# Side-chain preferences of a minibinder against a Leeuwenhoekiella PH domain-containing protein

The starting design is a 63-residue minibinder that lays its second and third helices against a helical surface of its target, a PH domain-containing protein from Leeuwenhoekiella.

Target sequence, possibly a single domain of the protein: MSTTQDYFFTIQLFNKDIEELNLWMTHLENLTTEINQLAVIEKQLLKNIDINYNLLAFRRKNTLFMASIFRQEQRLLKEKEYGHETYNLKWNREHDLHRSLFTQHLKAFRALQSTVYKKLSLLERR

Starting design: MTLKEWAKTPEGKRVIRKLQDIAAAEMLKYFKLSSESDGKDSDRNFKAAEAYLNIGLALRKLS

The two are predicted to dock like this:
Amino acid sequence: MSTTQDYFFTIQLFNKDIEELNLWMTHLENLTTEINQLAVIEKQLLKNIDINYNLLAFRRKNTLFMASIFRQEQRLLKEKEYGHETYNLKWNREHDLHRSLFTQHLKAFRALQSTVYKKLSLLERR
Amino acid sequence: MTLKEWAKTPEGKRVIRKLQDIAAAEMLKYFKLSSESDGKDSDRNFKAAEAYLNIGLALRKLS
């Protein structure tokens, strides 16, 4: 009885983590588009080598984070399908770490984006 | 049967997951090669890894 409830809750918790990873992946795909748009703005209007470098570096970080999320989803799917572990503290801590890294990644993007828009505003006033 | 319908069958899910595993393995291989090389070789390896990531992401959208 307890083992059956543990299995049910384990599947539910894995599914909840997978669903959140899916939402993060969609957001990271959208960031790819936003980064490319900022890169066009930089090349055509700002022509700022430091901003160009930061945008290119962030594009690579975004790709690497997408790869990390893709790998974690595969790990969860394999554990759900073939694994014999319950959803335990290890899985929860790994997901919390990814959530923290995702939040920091978004904050870093918004800071870079804000810098680009601020420099555009200064150009317009000139 | 459409590809999307097939992908949701038990057999289709198994095949899709295996293809995703292959894509992930190649992706990681090329990210590692990128980090171990420099210049044009590093960039070429990173682009290869991105291509495998994109294959894996496309396979995700089928499931």
């Amino acid at each position: 009885m307890s083992t059956t409830q543990d299995y049910f809750f384990t599947i539910q918790l894995f599914n909840k983590d997978i669903e959140e990873l899916n939402l993060w992946m969609t957001h990271l795909e959208n960031l790819t588009t936003e980064i490319n748009q900022l890169a066009v703005i930089e090349k055509q209007l700002l022509k700022n080598i430091d901003i160009n470098y930061n945008l290119l570096a962030f594009r690579r970080k975004n790709t690497l984070f997408m790869a990390s999320i893709f790998r974690q989803e595969q790990r969860l799917l394999k554990e759900k399908e073939y694994g014999h572990e319950t959803y335990n503290l290890k899985w929860n801590r790994e997901h919390d770490l990814h959530r923290s890294l995702f939040t920091q990644h978004l904050k870093a993007f918004r800071a870079l984006q804000s810098t680009v828009y601020k420099k555009l505003s200064l150009l317009e006033r000139r | 049967m459409t590809l999307k319908e097939w992908a949701k069958t038990p057999e289709g899910k198994r095949v899709i997951r295996k293809l995703q595993d292959i894509a992930a393995a190649e992706m990681l291989k090329y990210f590692k090669l990128s980090s171990e090389s420099d210049g044009k070789d590093s960039d070429r390896n990173f682009k290869a890894a991105e291509a495998y990531l994109n294959i894996g992401l496309a396979l995700r959208k089928l499931s």

On helix 2, binder Ala24, Met27, Leu28 and Phe31 cover a strip formed by target Thr63, Leu64, Ala67, Phe70 and Arg71. On helix 3, binder Phe46 and Leu53 meet the same strip, while Leu57 reaches target Met25. Salt bridges surround this largely nonpolar centre.

All structures and binding changes described here are a computational model's predictions rather than experimental observations. Each candidate is made from, and compared with, the best design so far, called the working design. Swaps always refer to binder positions.

## 1. R17Q+Q20M

Both swaps fall on helix 2, where Arg17 forms a salt bridge with target Glu81 and Gln20 rests against target Gln74. This variant is predicted to be a far stronger binder than the starting design, and it becomes the working design.

Gln17 hydrogen-bonds to target Gln74, and Met20 lies across target Phe70 and Gln74. That ring also gains binder Leu57 as a partner while losing Ala24 and Met27. Methionine's flexible, nonpolar chain may suit the aromatic surface, although the swaps cannot be credited separately.

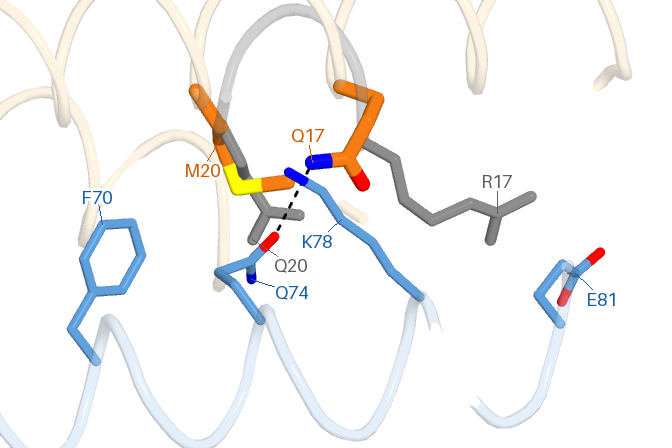
R17Q+Q20M beside target Phe70, Gln74, Lys78 and Glu81, with old side chains in gray, new ones in orange and target residues in blue. Each close-up shows one of several predicted models, with close polar atoms joined by dashes; only those that persist from model to model count as bonds in the text.

## 2. M20H

Histidine replaces the methionine that spans target Phe70 and Gln74. Computationally, the binder carrying M20H compares very unfavorably with the working design, so Met20 stays.

His20 touches only target Gln74. Binder Arg60 also leaves target Phe70, and binder Lys61 loses a salt bridge to target Glu29. A rigid, polar ring probably covers this patch less well than methionine.

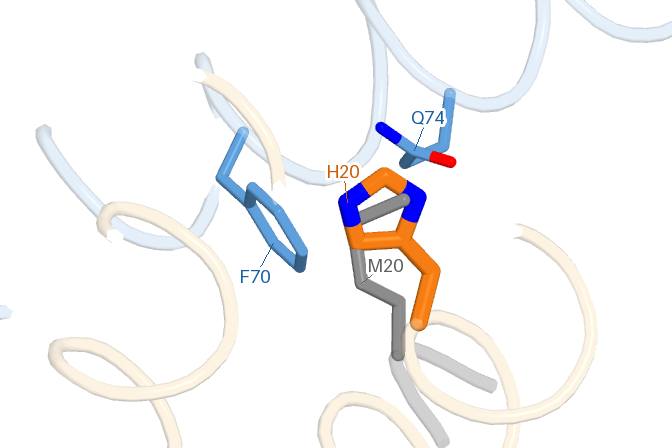
M20H beside target Phe70 and Gln74.

## 3. M27I+S34W

Further along helix 2, Met27 contacts target Ala67 and Arg71, while Ser34 only grazes target Arg60. M27I+S34W likely disfavors complex formation and is set aside.

Ile27 shifts to target Phe70 and Trp34 reaches target Leu64, but binder Phe31 loses target Thr63 and binder Leu57 loses target Phe70. Either the branched isoleucine or the bulky tryptophan could be unsettling its neighbours.

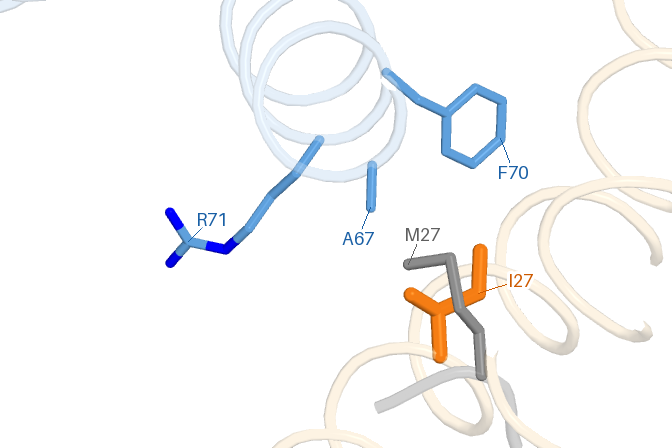
M27I with target Ala67, Phe70 and Arg71.

## 4. F46E

Phe46, on helix 3, sits against target Arg60, Thr63 and Leu64. In this binder, F46E sharply reduces predicted binding, and the phenylalanine is retained.

Glu46 forms a salt bridge with target Arg60, but binder Asp43 loses its own and the aromatic packing disappears. Contacts along helix 2 also shift. Relocating an ion pair apparently cannot repay the loss of buried nonpolar surface.

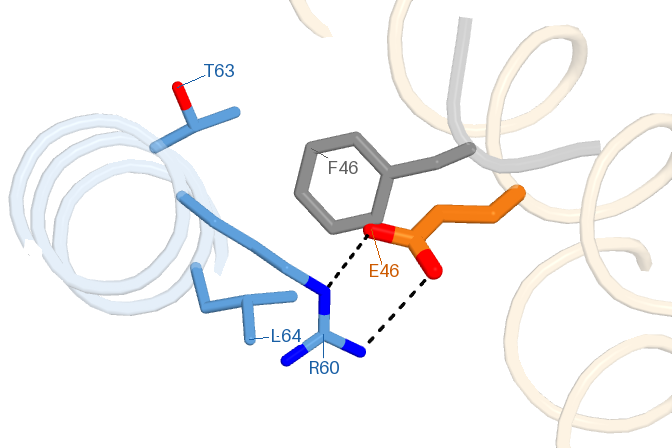
F46E with target Arg60, Thr63 and Leu64.

## 5. Q17P+G56Y

Gln17 hydrogen-bonds to target Gln74, and Gly56, on helix 3, makes glancing contact with target Phe70. One would expect the Q17P+G56Y variant to bind far more weakly than the working design, which stands.

The candidate cannot be placed reliably on the target, so its contacts are unknown. Proline lacks the backbone hydrogen-bond donor that a helix uses, and tyrosine needs much more room than glycine; either might be responsible.

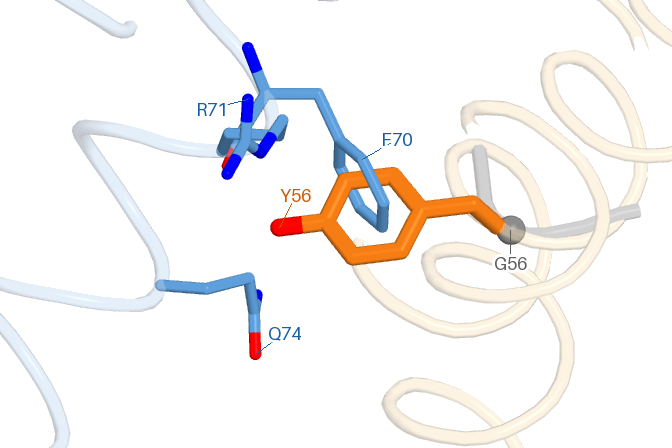
G56Y laid onto the earlier design's pose, near target Phe70, Arg71 and Gln74.

## 6. A24L

Ala24, on helix 2, scarcely reaches target Phe70 in the working design. With A24L in place, the modelled binder plausibly binds better, and the swap is carried forward.

Leu24 nestles against target Phe70, Arg71 and Gln74, while binder Met27 trades target Arg71 for Phe70. Leucine probably fills space that alanine leaves open, meeting both the ring and the aliphatic stems of the polar residues.

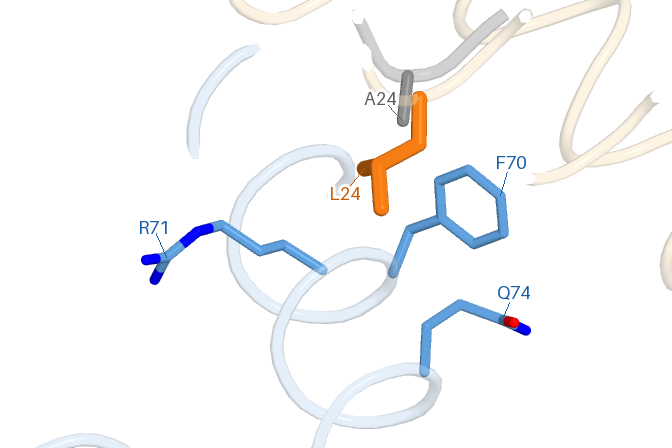
A24L among target Phe70, Arg71 and Gln74.

## 7. A25P+K32A

Neither Ala25 nor Lys32, both on helix 2, has a lasting contact with the target. The variant is predicted to be a weaker binder than the working design and is dropped.

The new residues also stay clear, while target Phe70 gains binder Met20 and loses binder Leu57. Proline may distort the helix beside Leu24, but its effect is not isolated.

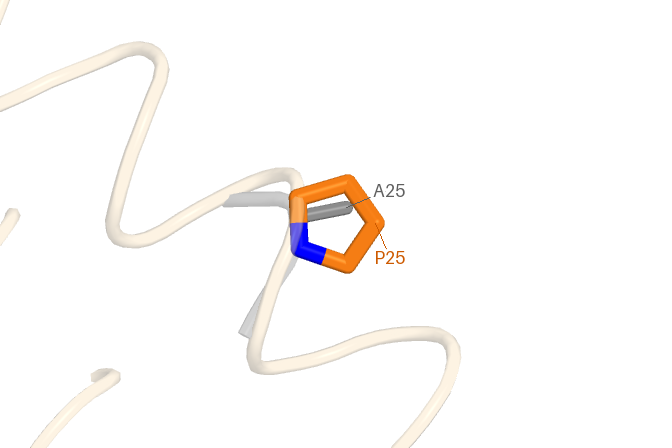
A25P, with no target residue close enough to draw.

## 8. G56L

This swap places leucine where Gly56 skims target Phe70. Computationally, the binder carrying G56L compares unfavorably with the working design, so glycine remains.

Leu56 does engage target Phe70, but binder Met27 and Leu53 both lose that ring, and Leu53 also loses target Ala67. Bulk here appears to displace existing packing, which would also fit the earlier tyrosine candidate.

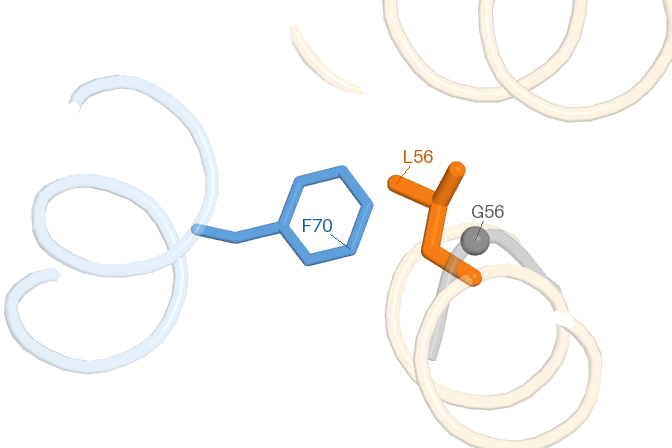
G56L beside target Phe70.

## 9. K18E+A49G

Lys18 on helix 2 and Ala49 on helix 3 have no consistent target partners. K18E+A49G likely favors complex formation, and both swaps enter the working design.

Neither new residue engages the target, and binder Glu50 loses its hydrogen bond to target Thr63. The contacts do not explain the gain.

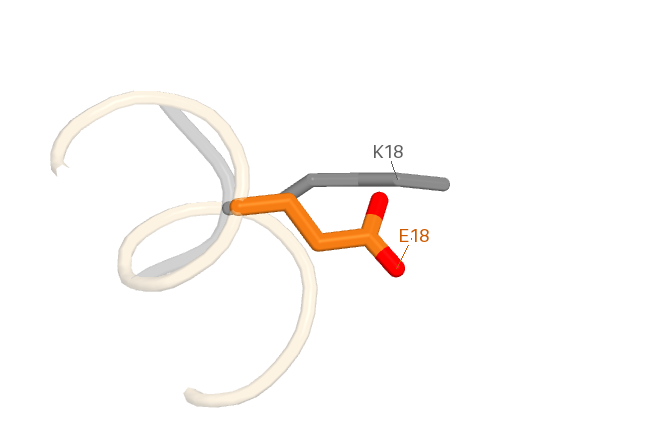
K18E, with no target residue near enough to show.

## 10. L19E+M27V

On helix 2, Leu19 makes no stable target contact, whereas Met27 now rests on target Ala67 and Phe70. In this binder, L19E+M27V reduces computed binding and is not kept.

Val27 only brushes target Ala67, binder Glu50 leaves target Thr63, and binder Leu53 leaves target Phe70. Together with the isoleucine candidate, this suggests that position 27 needs methionine's reach, though a second swap complicates both comparisons.

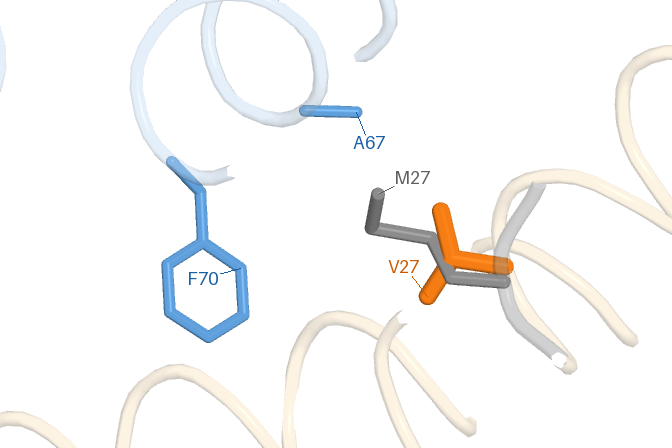
M27V with target Ala67 and Phe70.

## 11. L24K+K61I

Leu24 contacts target Phe70, Arg71 and Gln74, while Lys61, near the end of helix 3, lightly touches target Glu29. One would expect this variant to bind much more weakly, and the working design is unchanged.

Lys24 keeps only target Phe70 and brings a positive charge close to target Lys78. Ile61 finds no regular partner. Lost packing and repulsion at position 24 are plausible causes, though K61I may contribute.

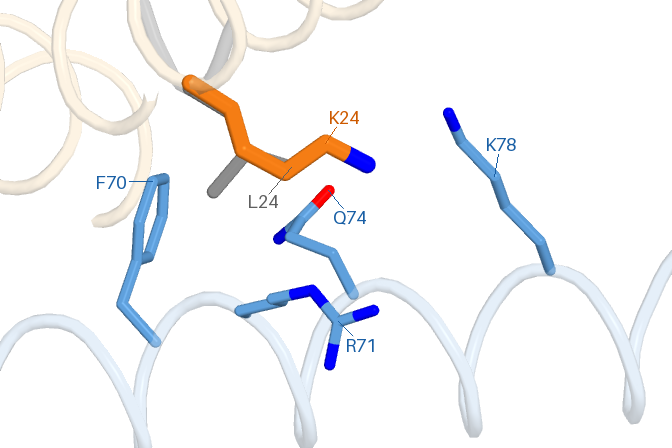
L24K with target Phe70, Arg71, Gln74 and Lys78.

## 12. D43Y

Asp43, early in helix 3, forms a salt bridge with target Arg60. With D43Y in place, the modelled binder plausibly binds about as well as before, and Asp43 stays.

Tyr43 makes no persistent contact. The lost bridge seems to be worth little, perhaps because water competes effectively for charges at the edge of an interface.

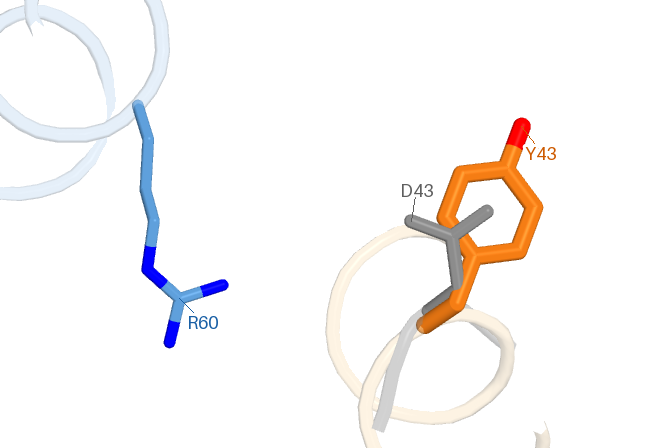
D43Y near target Arg60.

## 13. L24H+E50P

Leu24 lies against target Phe70, Arg71 and Gln74, and Glu50, midway along helix 3, against target Thr63. The variant is predicted to be a far weaker binder than the working design and is discarded.

No dependable bound arrangement emerges. Histidine may fit the leucine site poorly, proline may disrupt helix 3, or both may happen.

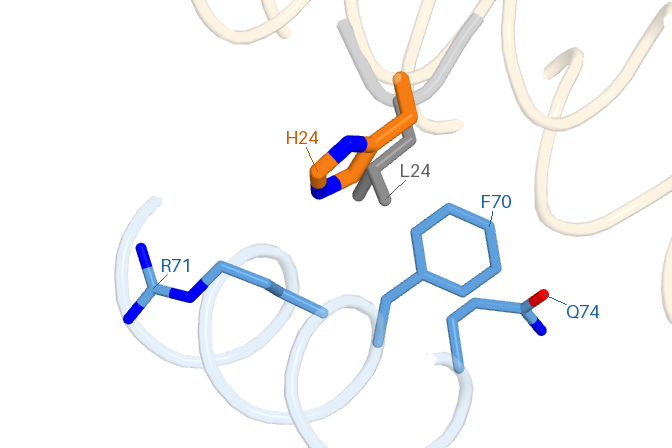
L24H with target Phe70, Arg71 and Gln74.

## 14. L53F

Leu53, on helix 3, is seated against target Met66 and Phe70. Computationally, the binder carrying L53F compares very unfavorably with the working design, which keeps leucine.

Phe53 retains both partners and adds target Ala67. On helix 2, however, Leu24 loses target Arg71, Met27 moves from target Phe70 to Arg71, and Phe31 loses target Ala67. The larger ring probably crowds a surface that the two helices share.

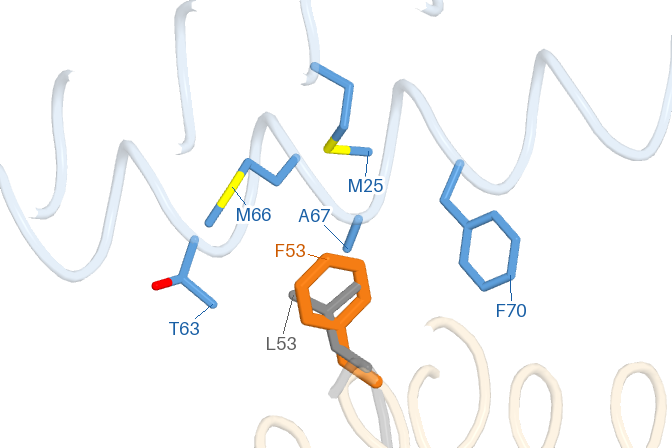
L53F among target Met25, Thr63, Met66, Ala67 and Phe70.

## 15. D21Q+R60T

Binder Asp21, on helix 2, pairs with target Lys78. Binder Arg60, on helix 3, forms a salt bridge with target Glu73, hydrogen-bonds to target Asn22 and leans on target Phe70. D21Q+R60T likely disfavors complex formation and is not adopted.

Both new residues make only marginal contact. Binder Gln17 also loses its hydrogen bond, and binder Leu57 leaves target Phe70. At least one of the original charged residues probably matters, but this candidate cannot show which.

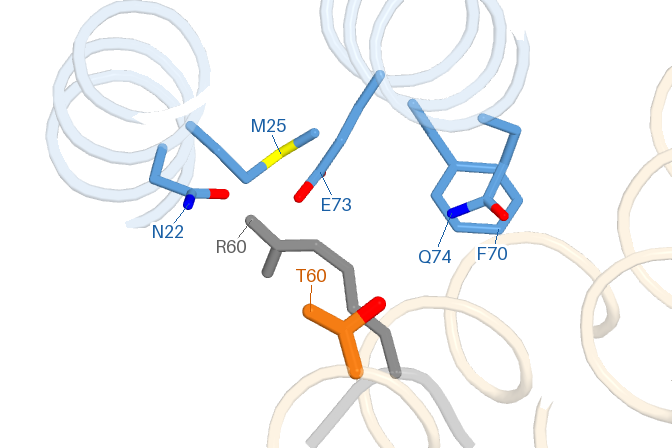
R60T with target Asn22, Met25, Phe70, Glu73 and Gln74.

## 16. E11I+D41N

Glu11 on helix 2 and Asp41 on helix 3 lack sustained target contacts. In this binder, E11I+D41N leaves predicted binding about the same, and neither swap is taken up.

Both replacements remain uninvolved, although binder Glu50 regains its hydrogen bond to target Thr63. These positions may simply lie too far from the interface to matter.

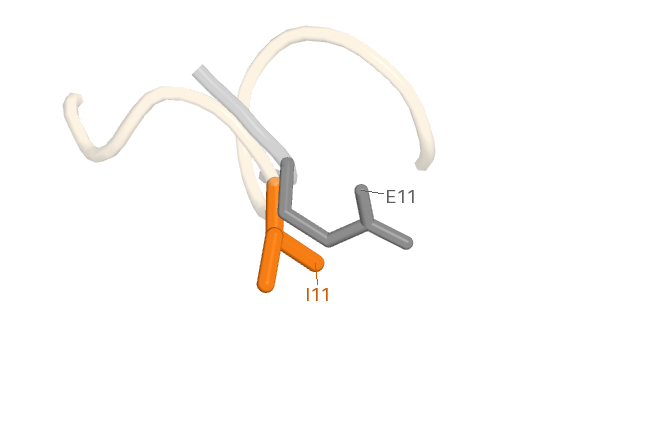
E11I, with no target residue within drawing distance.

## 17. E50I+K61E

Glu50 rests on target Thr63, and Lys61 just reaches target Glu29. One would expect this variant to bind more weakly than the working design, so it goes no further.

Ile50 hardly meets target Thr63, and Glu61 has no settled contact. Binder Leu53 loses target Met66 and Phe70, and binder Asp43 loses its salt bridge. Since that bridge appears dispensable, loosened central packing is the likelier cause, whichever swap produces it.

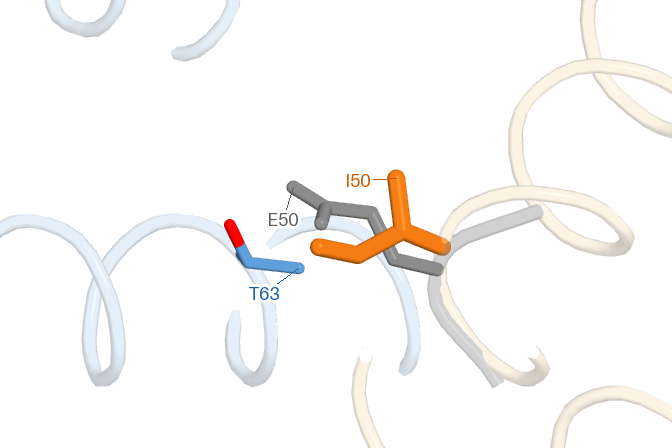
E50I beside target Thr63.

## 18. Q17K+L57W

Gln17 hydrogen-bonds to target Gln74, and Leu57, on helix 3, covers target Met25 and Phe70. With Q17K+L57W in place, the modelled binder plausibly binds worse, and the working design stands.

Lys17 forms a salt bridge with target Glu81 and a hydrogen bond with target Tyr82. Trp57 keeps leucine's partners, adds target Glu73 and hydrogen-bonds to target Glu29. Binder Arg60, however, loses target Asn22 and Phe70. The new contacts may not compensate for those surrendered at binder positions 17 and 60.

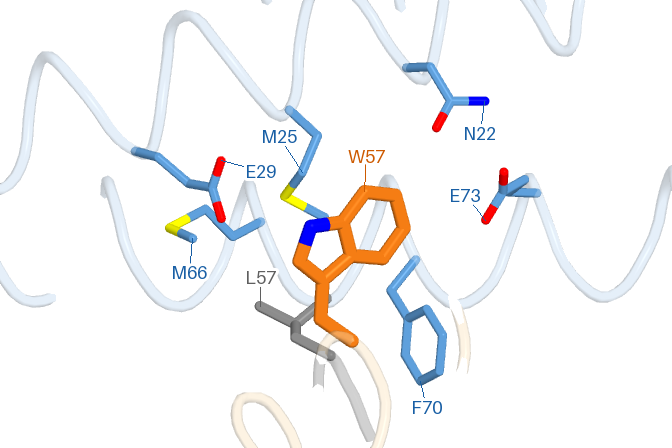
L57W among target Asn22, Met25, Glu29, Met66, Phe70 and Glu73.

## What the target asks of a binder

The best design overall is candidate 9, which carries R17Q+K18E+Q20M+A24L+A49G. Its interface is modelled with confidence, and it is predicted to bind far better than the starting design.

Final sequence: MTLKEWAKTPEGKRVIQELMDIALAEMLKYFKLSSESDGKDSDRNFKAGEAYLNIGLALRKLS

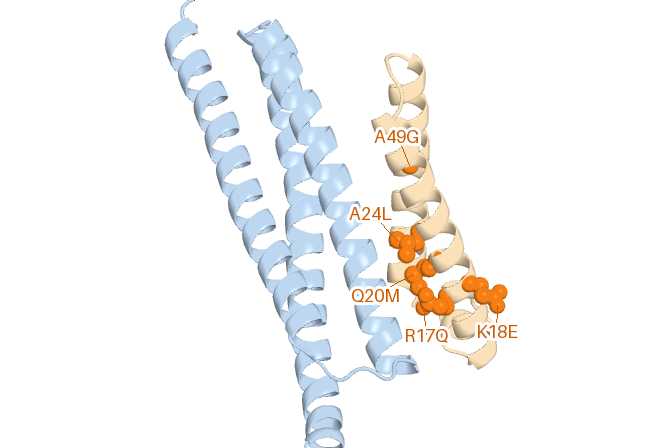
The final complex, with the target in pale blue, the binder in pale orange and side chains that differ from the start as orange spheres.

The predictions favor closely fitted nonpolar cover over the target helix from Arg60 to Gln74, especially around Phe70. On the binder, single swaps support leucine at 24 and 53, phenylalanine at 46 and glycine at 56. Methionine is preferred to histidine at 20, although it is not among the final model's firm contacts. Met27, Leu28, Phe31 and Leu57 complete the binder's nonpolar face, with paired swaps hinting that 27 needs a long, unbranched chain.

Around this centre, the favored design pairs binder Gln17 with target Gln74, binder Asp21 with target Lys78, and binder Arg60 with target Asn22 and Glu73. Their individual contributions are unresolved, while the salt bridge from binder Asp43 appears optional.

The predictions argue against extra bulk at binder positions 53 and 56 and negative charge at 46. Less directly, they also disfavor polar or positive side chains at 24 and proline within either contacting helix. A new contact tends to help only when the surrounding packing largely survives it.